Substitutions in a minibinder against a DUF7673 family protein

The target was a DUF7673 family protein from Pseudomonadota, possibly a single domain of it.

Target sequence: MTTIDTQDRDEIVDDFVARLAAVARAKDVARGPAIEGLQRIVRAIRGNPGTGQVRRLVAFLGGLYNGPRFPVDLTDLRSLDAELADACLDVLRYDHFGQAEVHTWGVINGDELNGWLESYGLYYAAQRRRIAGELYRDRYGDDGHPDEGCCG

Starting binder sequence: GIRAILREVLAEIEDPESMARFLRLLDSFVEGVRRAPPPPDSPEAVERRFNRMADEFQEYLAARRAAAQ

All structures and binding outcomes here are computational predictions, and none was measured in an assay.

Design 1. Introducing I2F+V30W into the starting binder decreased its predicted affinity. The binder's Ile2 had rested against target Phe16, and its Val30 against Phe16 and Arg19. The larger aromatic side chains may have crowded this patch, but the variant could not be placed reliably, and neither substitution could be blamed alone.

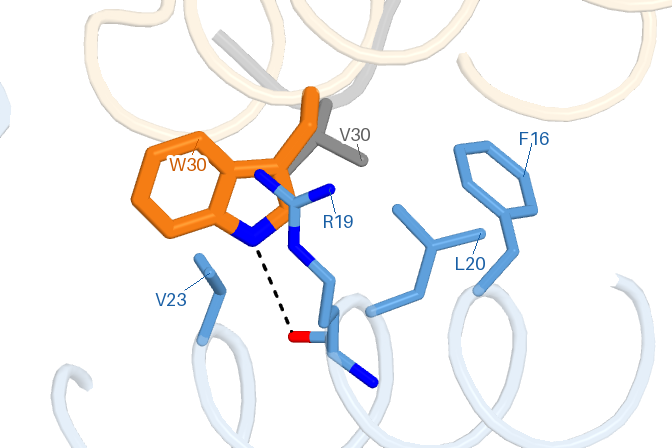
V30W near target Phe16, Arg19, Leu20 and Val23, with the old side chain gray, the new one orange and target residues blue. Here and below, any dashes link polar atoms that lie close in one sampled model; only those that persist from model to model count as bonds in the text.

Design 2. Swapping in R7Y left predicted binding about the same. Arg7, in the binder's first helix, had formed a salt bridge with target Asp10 and touched Val13. Tyrosine hydrogen-bonded to Asp10 and lay against Arg9, Asp10 and Val13, while the pose shifted and binder Arg3 lost contact with target Val17. Gains and losses apparently balanced, and the starting binder remained the running best.

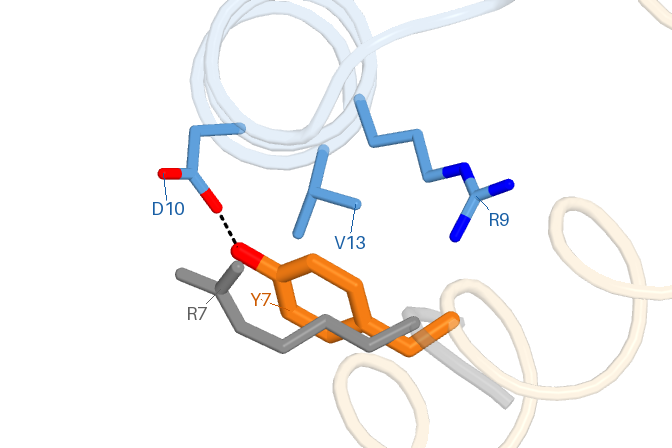
R7Y beside target Arg9, Asp10 and Val13.

Design 3. A36E was roughly binding-neutral in the prediction and was not kept. Binder loop residue Ala36 had hydrogen-bonded to target Gln99 through its backbone, which glutamate could in principle also do. The variant's pose was too uncertain to confirm this.

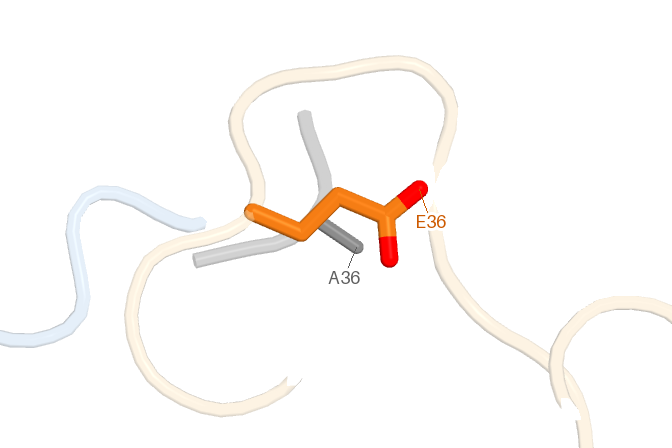
A36E, with no target residue close enough to be drawn.

Design 4. Of the running best and the F29G variant, the better predicted binder was the running best. Phe29, in the binder's second helix, had covered target Phe16 and Leu20. No dependable pose emerged, but glycine removes the hydrophobic ring and tends to destabilize helices, and either effect could account for the loss.

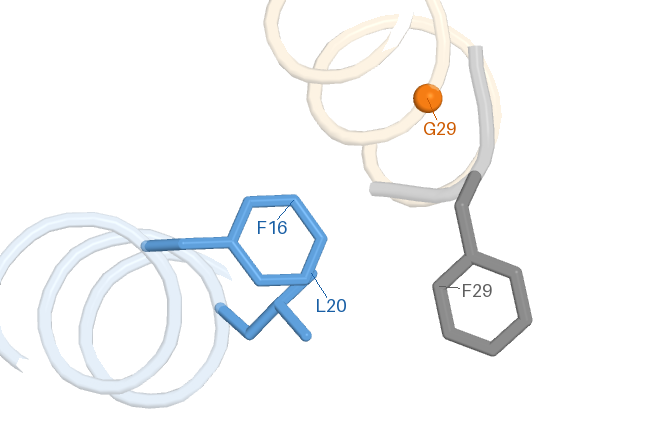
F29G near target Phe16 and Leu20.

Design 5. L10K, placed in the running best, seemed unfavorable to modelled binding. Binder Leu10 had nestled against target Arg9 and Ile12. Lysine would bring a positive charge next to an arginine and a hydrophobic side chain, a plausible mismatch, although the variant's position on the target was unresolved.

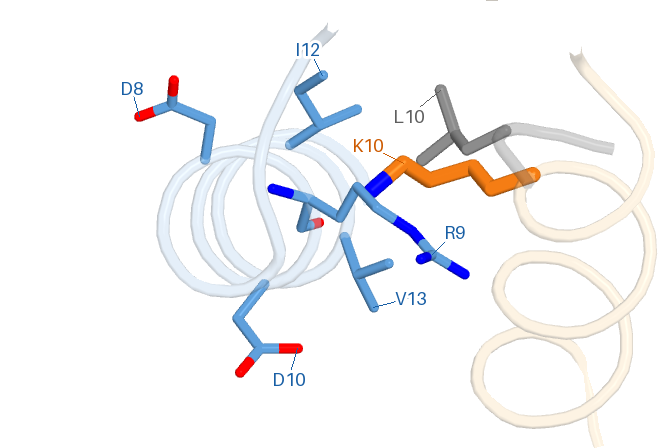
L10K among target Asp8, Arg9, Asp10, Ile12 and Val13.

Design 6. For M19E+R34Y, the model predicted improved binding, and this variant became the running best. Both positions lay in the binder's second helix. Met19 had only grazed target Ile12, whereas Glu19, in a shifted pose, hydrogen-bonded to Thr3 and leaned on Ile4. Tyr34 kept the arginine's contacts with target Val23 and Phe97, added packing and a hydrogen bond with His96, and bonded through its backbone to Lys27. A ring with a polar tip seemed suited to this partly aromatic site, but the pair shared the credit.

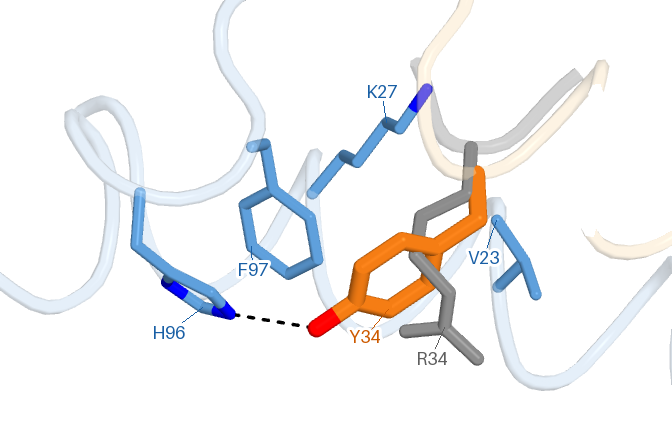
R34Y beside target Val23, Lys27, His96 and Phe97.

Design 7. Introducing I13H+Y34S greatly decreased predicted affinity. The backbone of binder loop residue Ile13 had hydrogen-bonded to target Thr2, and Tyr34 had spanned Val23, His96 and Phe97. Serine was probably too small to replace that ring, but without a trustworthy pose or separate substitutions, the cause remained uncertain.

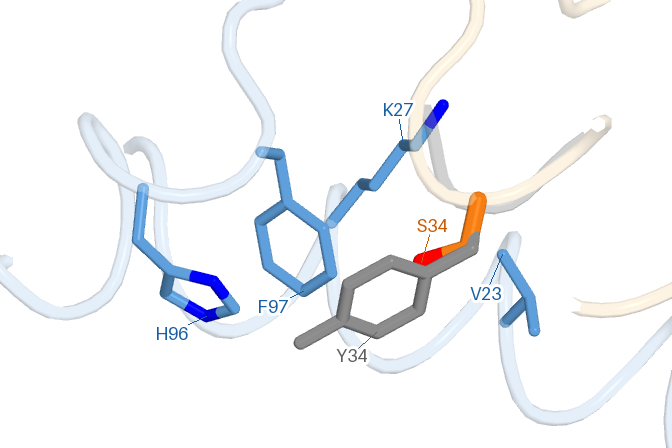
Y34S near target Val23, Lys27, His96 and Phe97.

Design 8. Swapping in Y34F made for a weaker predicted binder. Phenylalanine still sat against target Val23, His96 and Phe97, but the hydrogen bond to His96 and the backbone bond to Lys27 disappeared. Since only a hydroxyl had been removed, that group appeared to matter beyond the ring's packing.

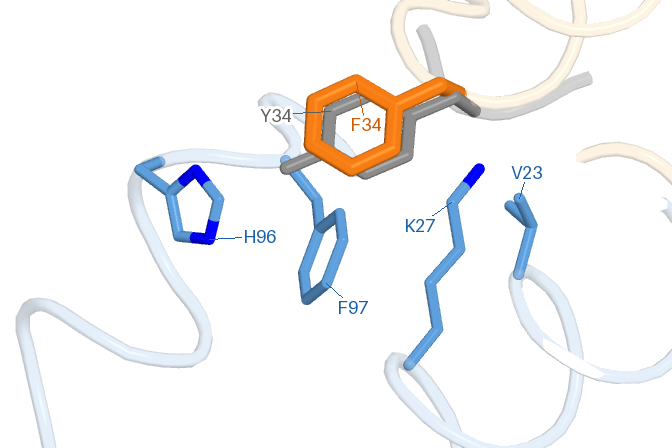
Y34F beside target Val23, Lys27, His96 and Phe97.

Design 9. E12R+Y34R was a predicted loss for binding. Binder position 12 made no lasting target contact with either side chain. Arg34 retained target Val23, Phe97 and the backbone bond to Lys27 but lost His96. That was the likelier cause, though the charge reversal at position 12 could have contributed.

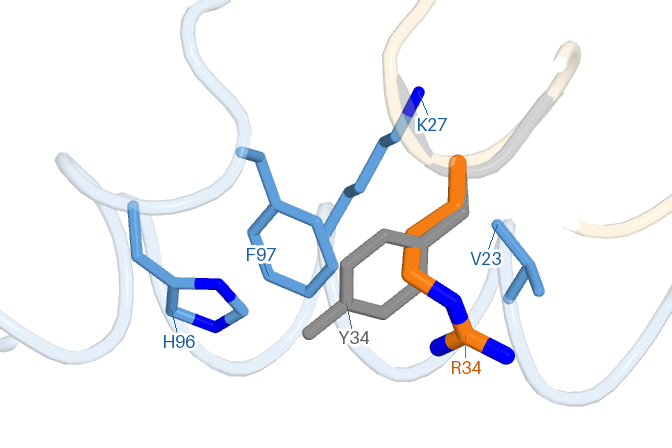
Y34R beside target Val23, Lys27, His96 and Phe97.

Design 10. Between the running best and the P38G variant, the prediction favored the variant, which was carried forward. Pro38, in the loop after the binder's second helix, had pressed against target Gln99. Gly38 instead formed a backbone-to-backbone hydrogen bond with it, and binder Pro16 gained contact with target Thr2. Glycine has the amide hydrogen and flexibility that proline lacks, which probably allowed the new pairing.

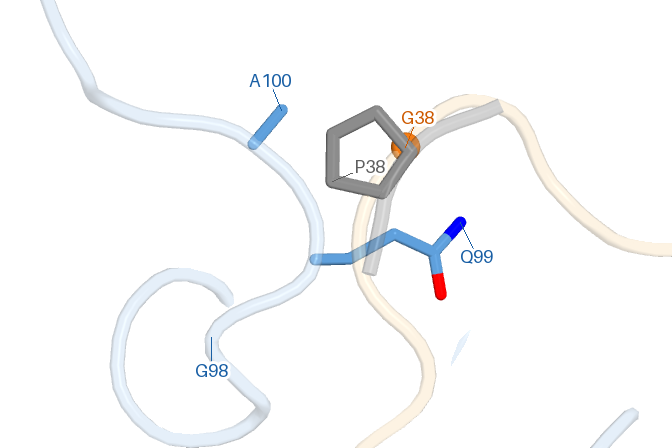
P38G near target Gly98, Gln99 and Ala100.

Design 11. A11E+V30I seemed inconsequential for modelled binding and was not retained. Binder Glu11 lay against target Arg9 as alanine had, without forming a salt bridge. Ile30 kept target Phe16 and Arg19 and also reached Leu20, as did binder Val46. The extra hydrophobic contact brought no evident net benefit in this pair.

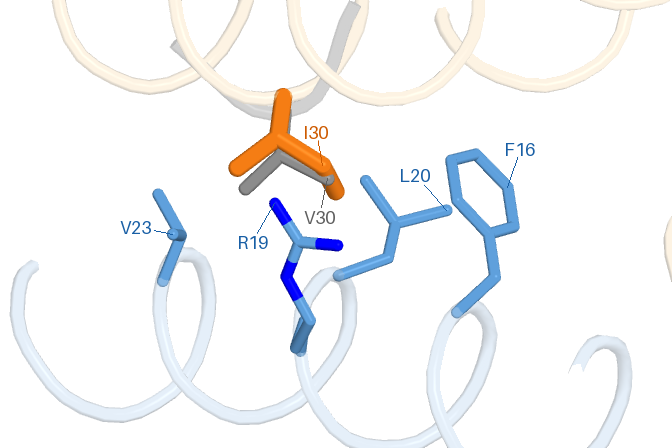
V30I beside target Phe16, Arg19, Leu20 and Val23.

Design 12. The model's output for V30D was severely impaired binding. Binder Asp30 formed a salt bridge with target Arg19 but gave up valine's packing against Phe16 and Arg19. The ion pair apparently could not repay the lost packing and the cost of placing a charge in a hydrophobic patch.

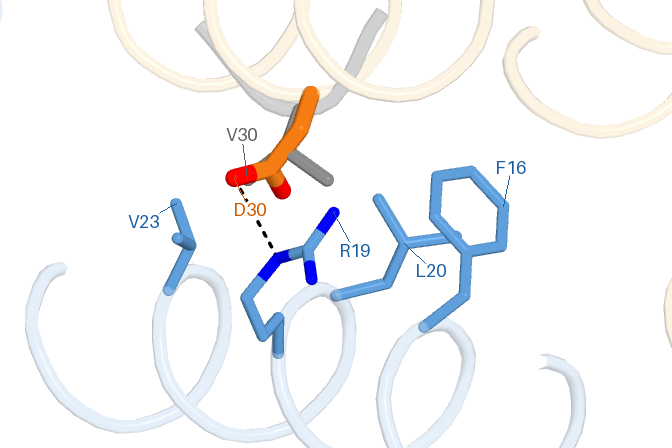
V30D beside target Phe16, Arg19, Leu20 and Val23.

Design 13. Introducing I13L left predicted affinity essentially unchanged, so isoleucine stayed. In the running best, Ile13 had no persistent target contact, and leucine merely brushed target Thr2 and Ile4. Binder Glu19 gained hydrogen bonds and packing with target Thr3, while binder Pro16 lost Thr2. These exchanges along the target's N-terminal tail seemed to count for little overall.

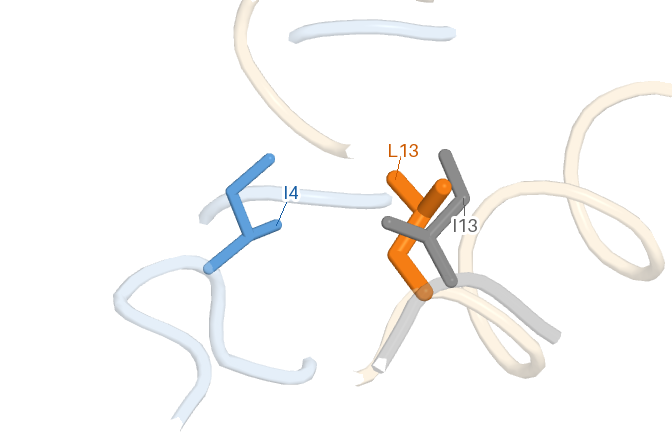
I13L near target Ile4.

Design 14. Swapping in L26V weakened predicted binding. Both side chains at this position in the binder's second helix touched target Phe16, so the contacts did not explain the result. Valine's shorter reach or lower helix propensity may have been responsible.

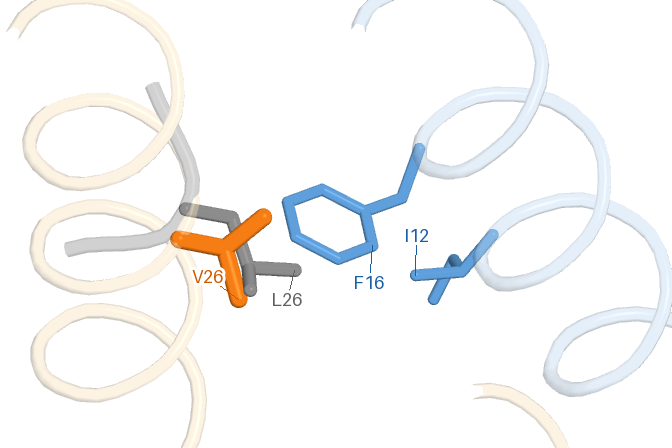
L26V near target Ile12 and Phe16.

Design 15. E19M+Y34M was a loss for computed binding. Binder Met19 met target Ile4 just as glutamate had. Met34 preserved the contacts with target Val23, Phe97 and Lys27 but no longer engaged His96. This fitted the other replacements of Tyr34, although the substitutions were not separated.

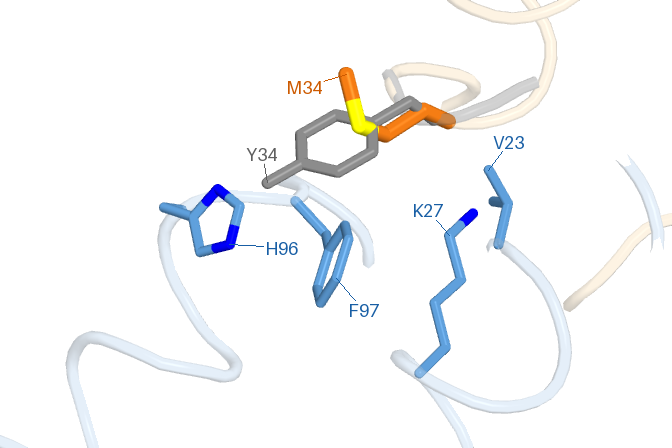
Y34M beside target Val23, Lys27, His96 and Phe97.

Design 16. Of the running best and the L23Y+R35Q variant, the running best was by far the better predicted binder. Binder Tyr23 touched target Ile12 as leucine had. Arg35 had hydrogen-bonded to the backbone of target His96, whereas glutamine only skimmed Lys27, Phe97 and Gly98. Binder Tyr34 also lost its hydrogen bond to His96, though binder Ile13 gained contact with target Ile4. Loosening around His96 was a plausible cause, but the bulkier Tyr23 could not be excluded.

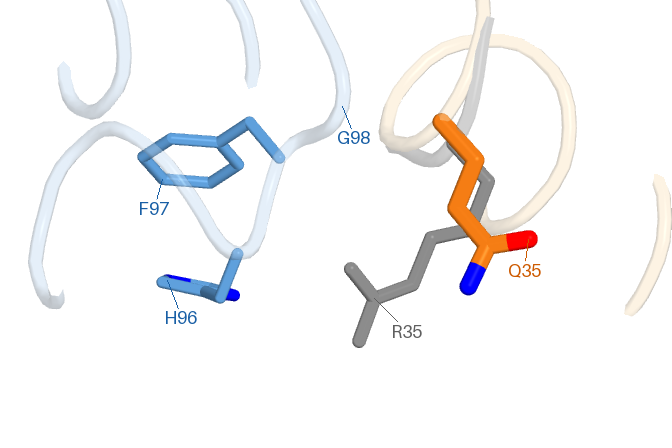
R35Q near target His96, Phe97 and Gly98.

Design 17. Y34R, placed alone in the running best, appeared unfavorable to predicted binding. Arginine kept target Val23 and Phe97 but lost His96 and the backbone bond to Lys27. A new backbone hydrogen bond from binder Pro39 to target Gln99 evidently did not compensate. Because Glu19 remained, this reversal showed that Tyr34 contributed in its own right.

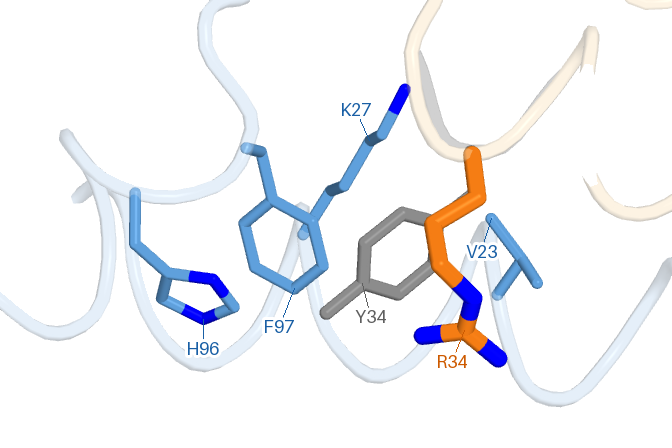
Y34R on its own, beside target Val23, Lys27, His96 and Phe97.

Design 18. For P40E, the model predicted improved binding, and the variant became the running best. Binder loop residue Pro40 had scarcely reached target Gln99, and glutamate made no stable contact. However, neighboring Asp41 gained packing and a salt bridge with target Lys27, plus a hydrogen bond to Gln99. The benefit was probably indirect, with the loss of proline letting the loop settle differently.

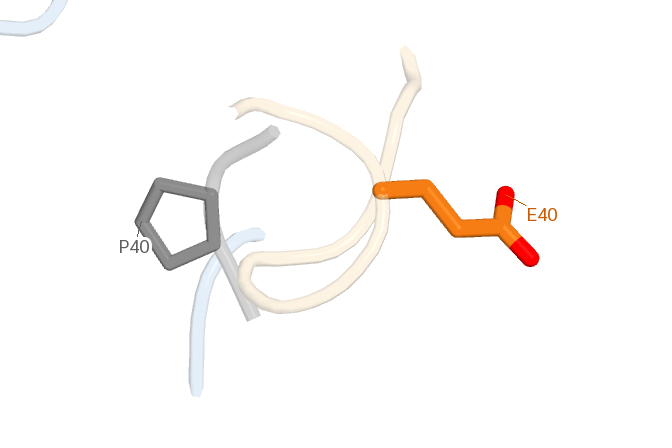
P40E, with the old binder laid onto the new pose and no target residue close enough to be drawn.

Design 19. Introducing D41S left predicted affinity about the same, and it was not adopted. Serine gave up aspartate's packing and salt bridge but hydrogen-bonded to both target Lys27 and Gln99, while the backbone of binder Ala36 gained a bond to Lys27. Neutral hydrogen bonds apparently served here as well as the ion pair.

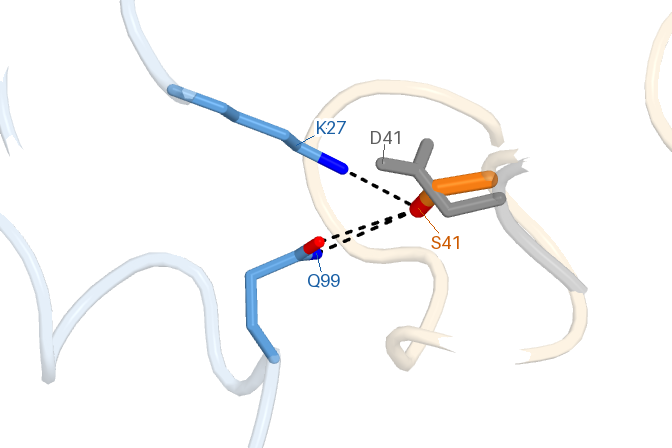
D41S beside target Lys27 and Gln99.

The best design overall was design 18, carrying M19E+R34Y+P38G+P40E. It was predicted to bind far better than the starting binder, with a confidently modelled interface.

Final binder sequence: GIRAILREVLAEIEDPESEARFLRLLDSFVEGVYRAPGPEDSPEAVERRFNRMADEFQEYLAARRAAAQ

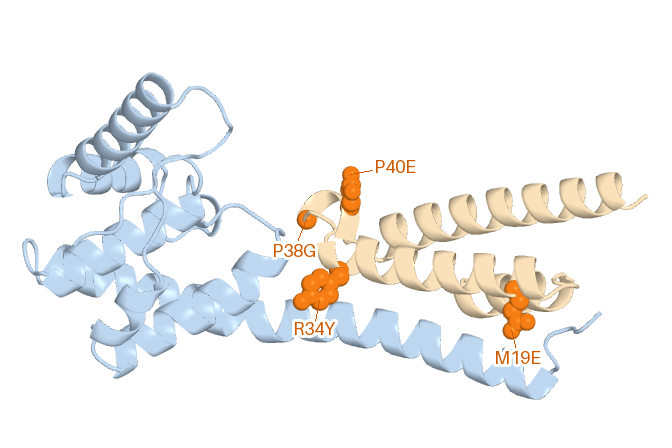
The final complex, with the target pale blue, the binder pale orange and side chains that differ from the start as orange spheres.

The predictions favored a hydrophobic face against the target helix bearing Ile12, Val13, Phe16 and Leu20, supplied by binder Ile2, Leu6, Leu10, Leu23, Leu26, Phe29, Val30, Val33 and Phe50. They disfavored shrinking position 26 or 29 and charging position 10 or 30. Larger aromatics at 2, 23 and 30 also fared poorly, though only in paired substitutions. Around this face, binder Arg3, Arg7 and Asp27 formed salt bridges with target Asp14, Asp10 and Arg19, respectively, although tyrosine served equally at position 7.

At target Val23, His96 and Phe97, the predictions favored tyrosine at binder position 34, offering both a ring and a hydroxyl, with Arg35 bonding to the His96 backbone. Glu19 accompanied that gain, but its own value was never isolated. Near target Lys27 and Gln99, they favored glycine at 38 and glutamate at 40 over the original prolines, and a small hydrogen-bonding side chain, aspartate or serine, at 41.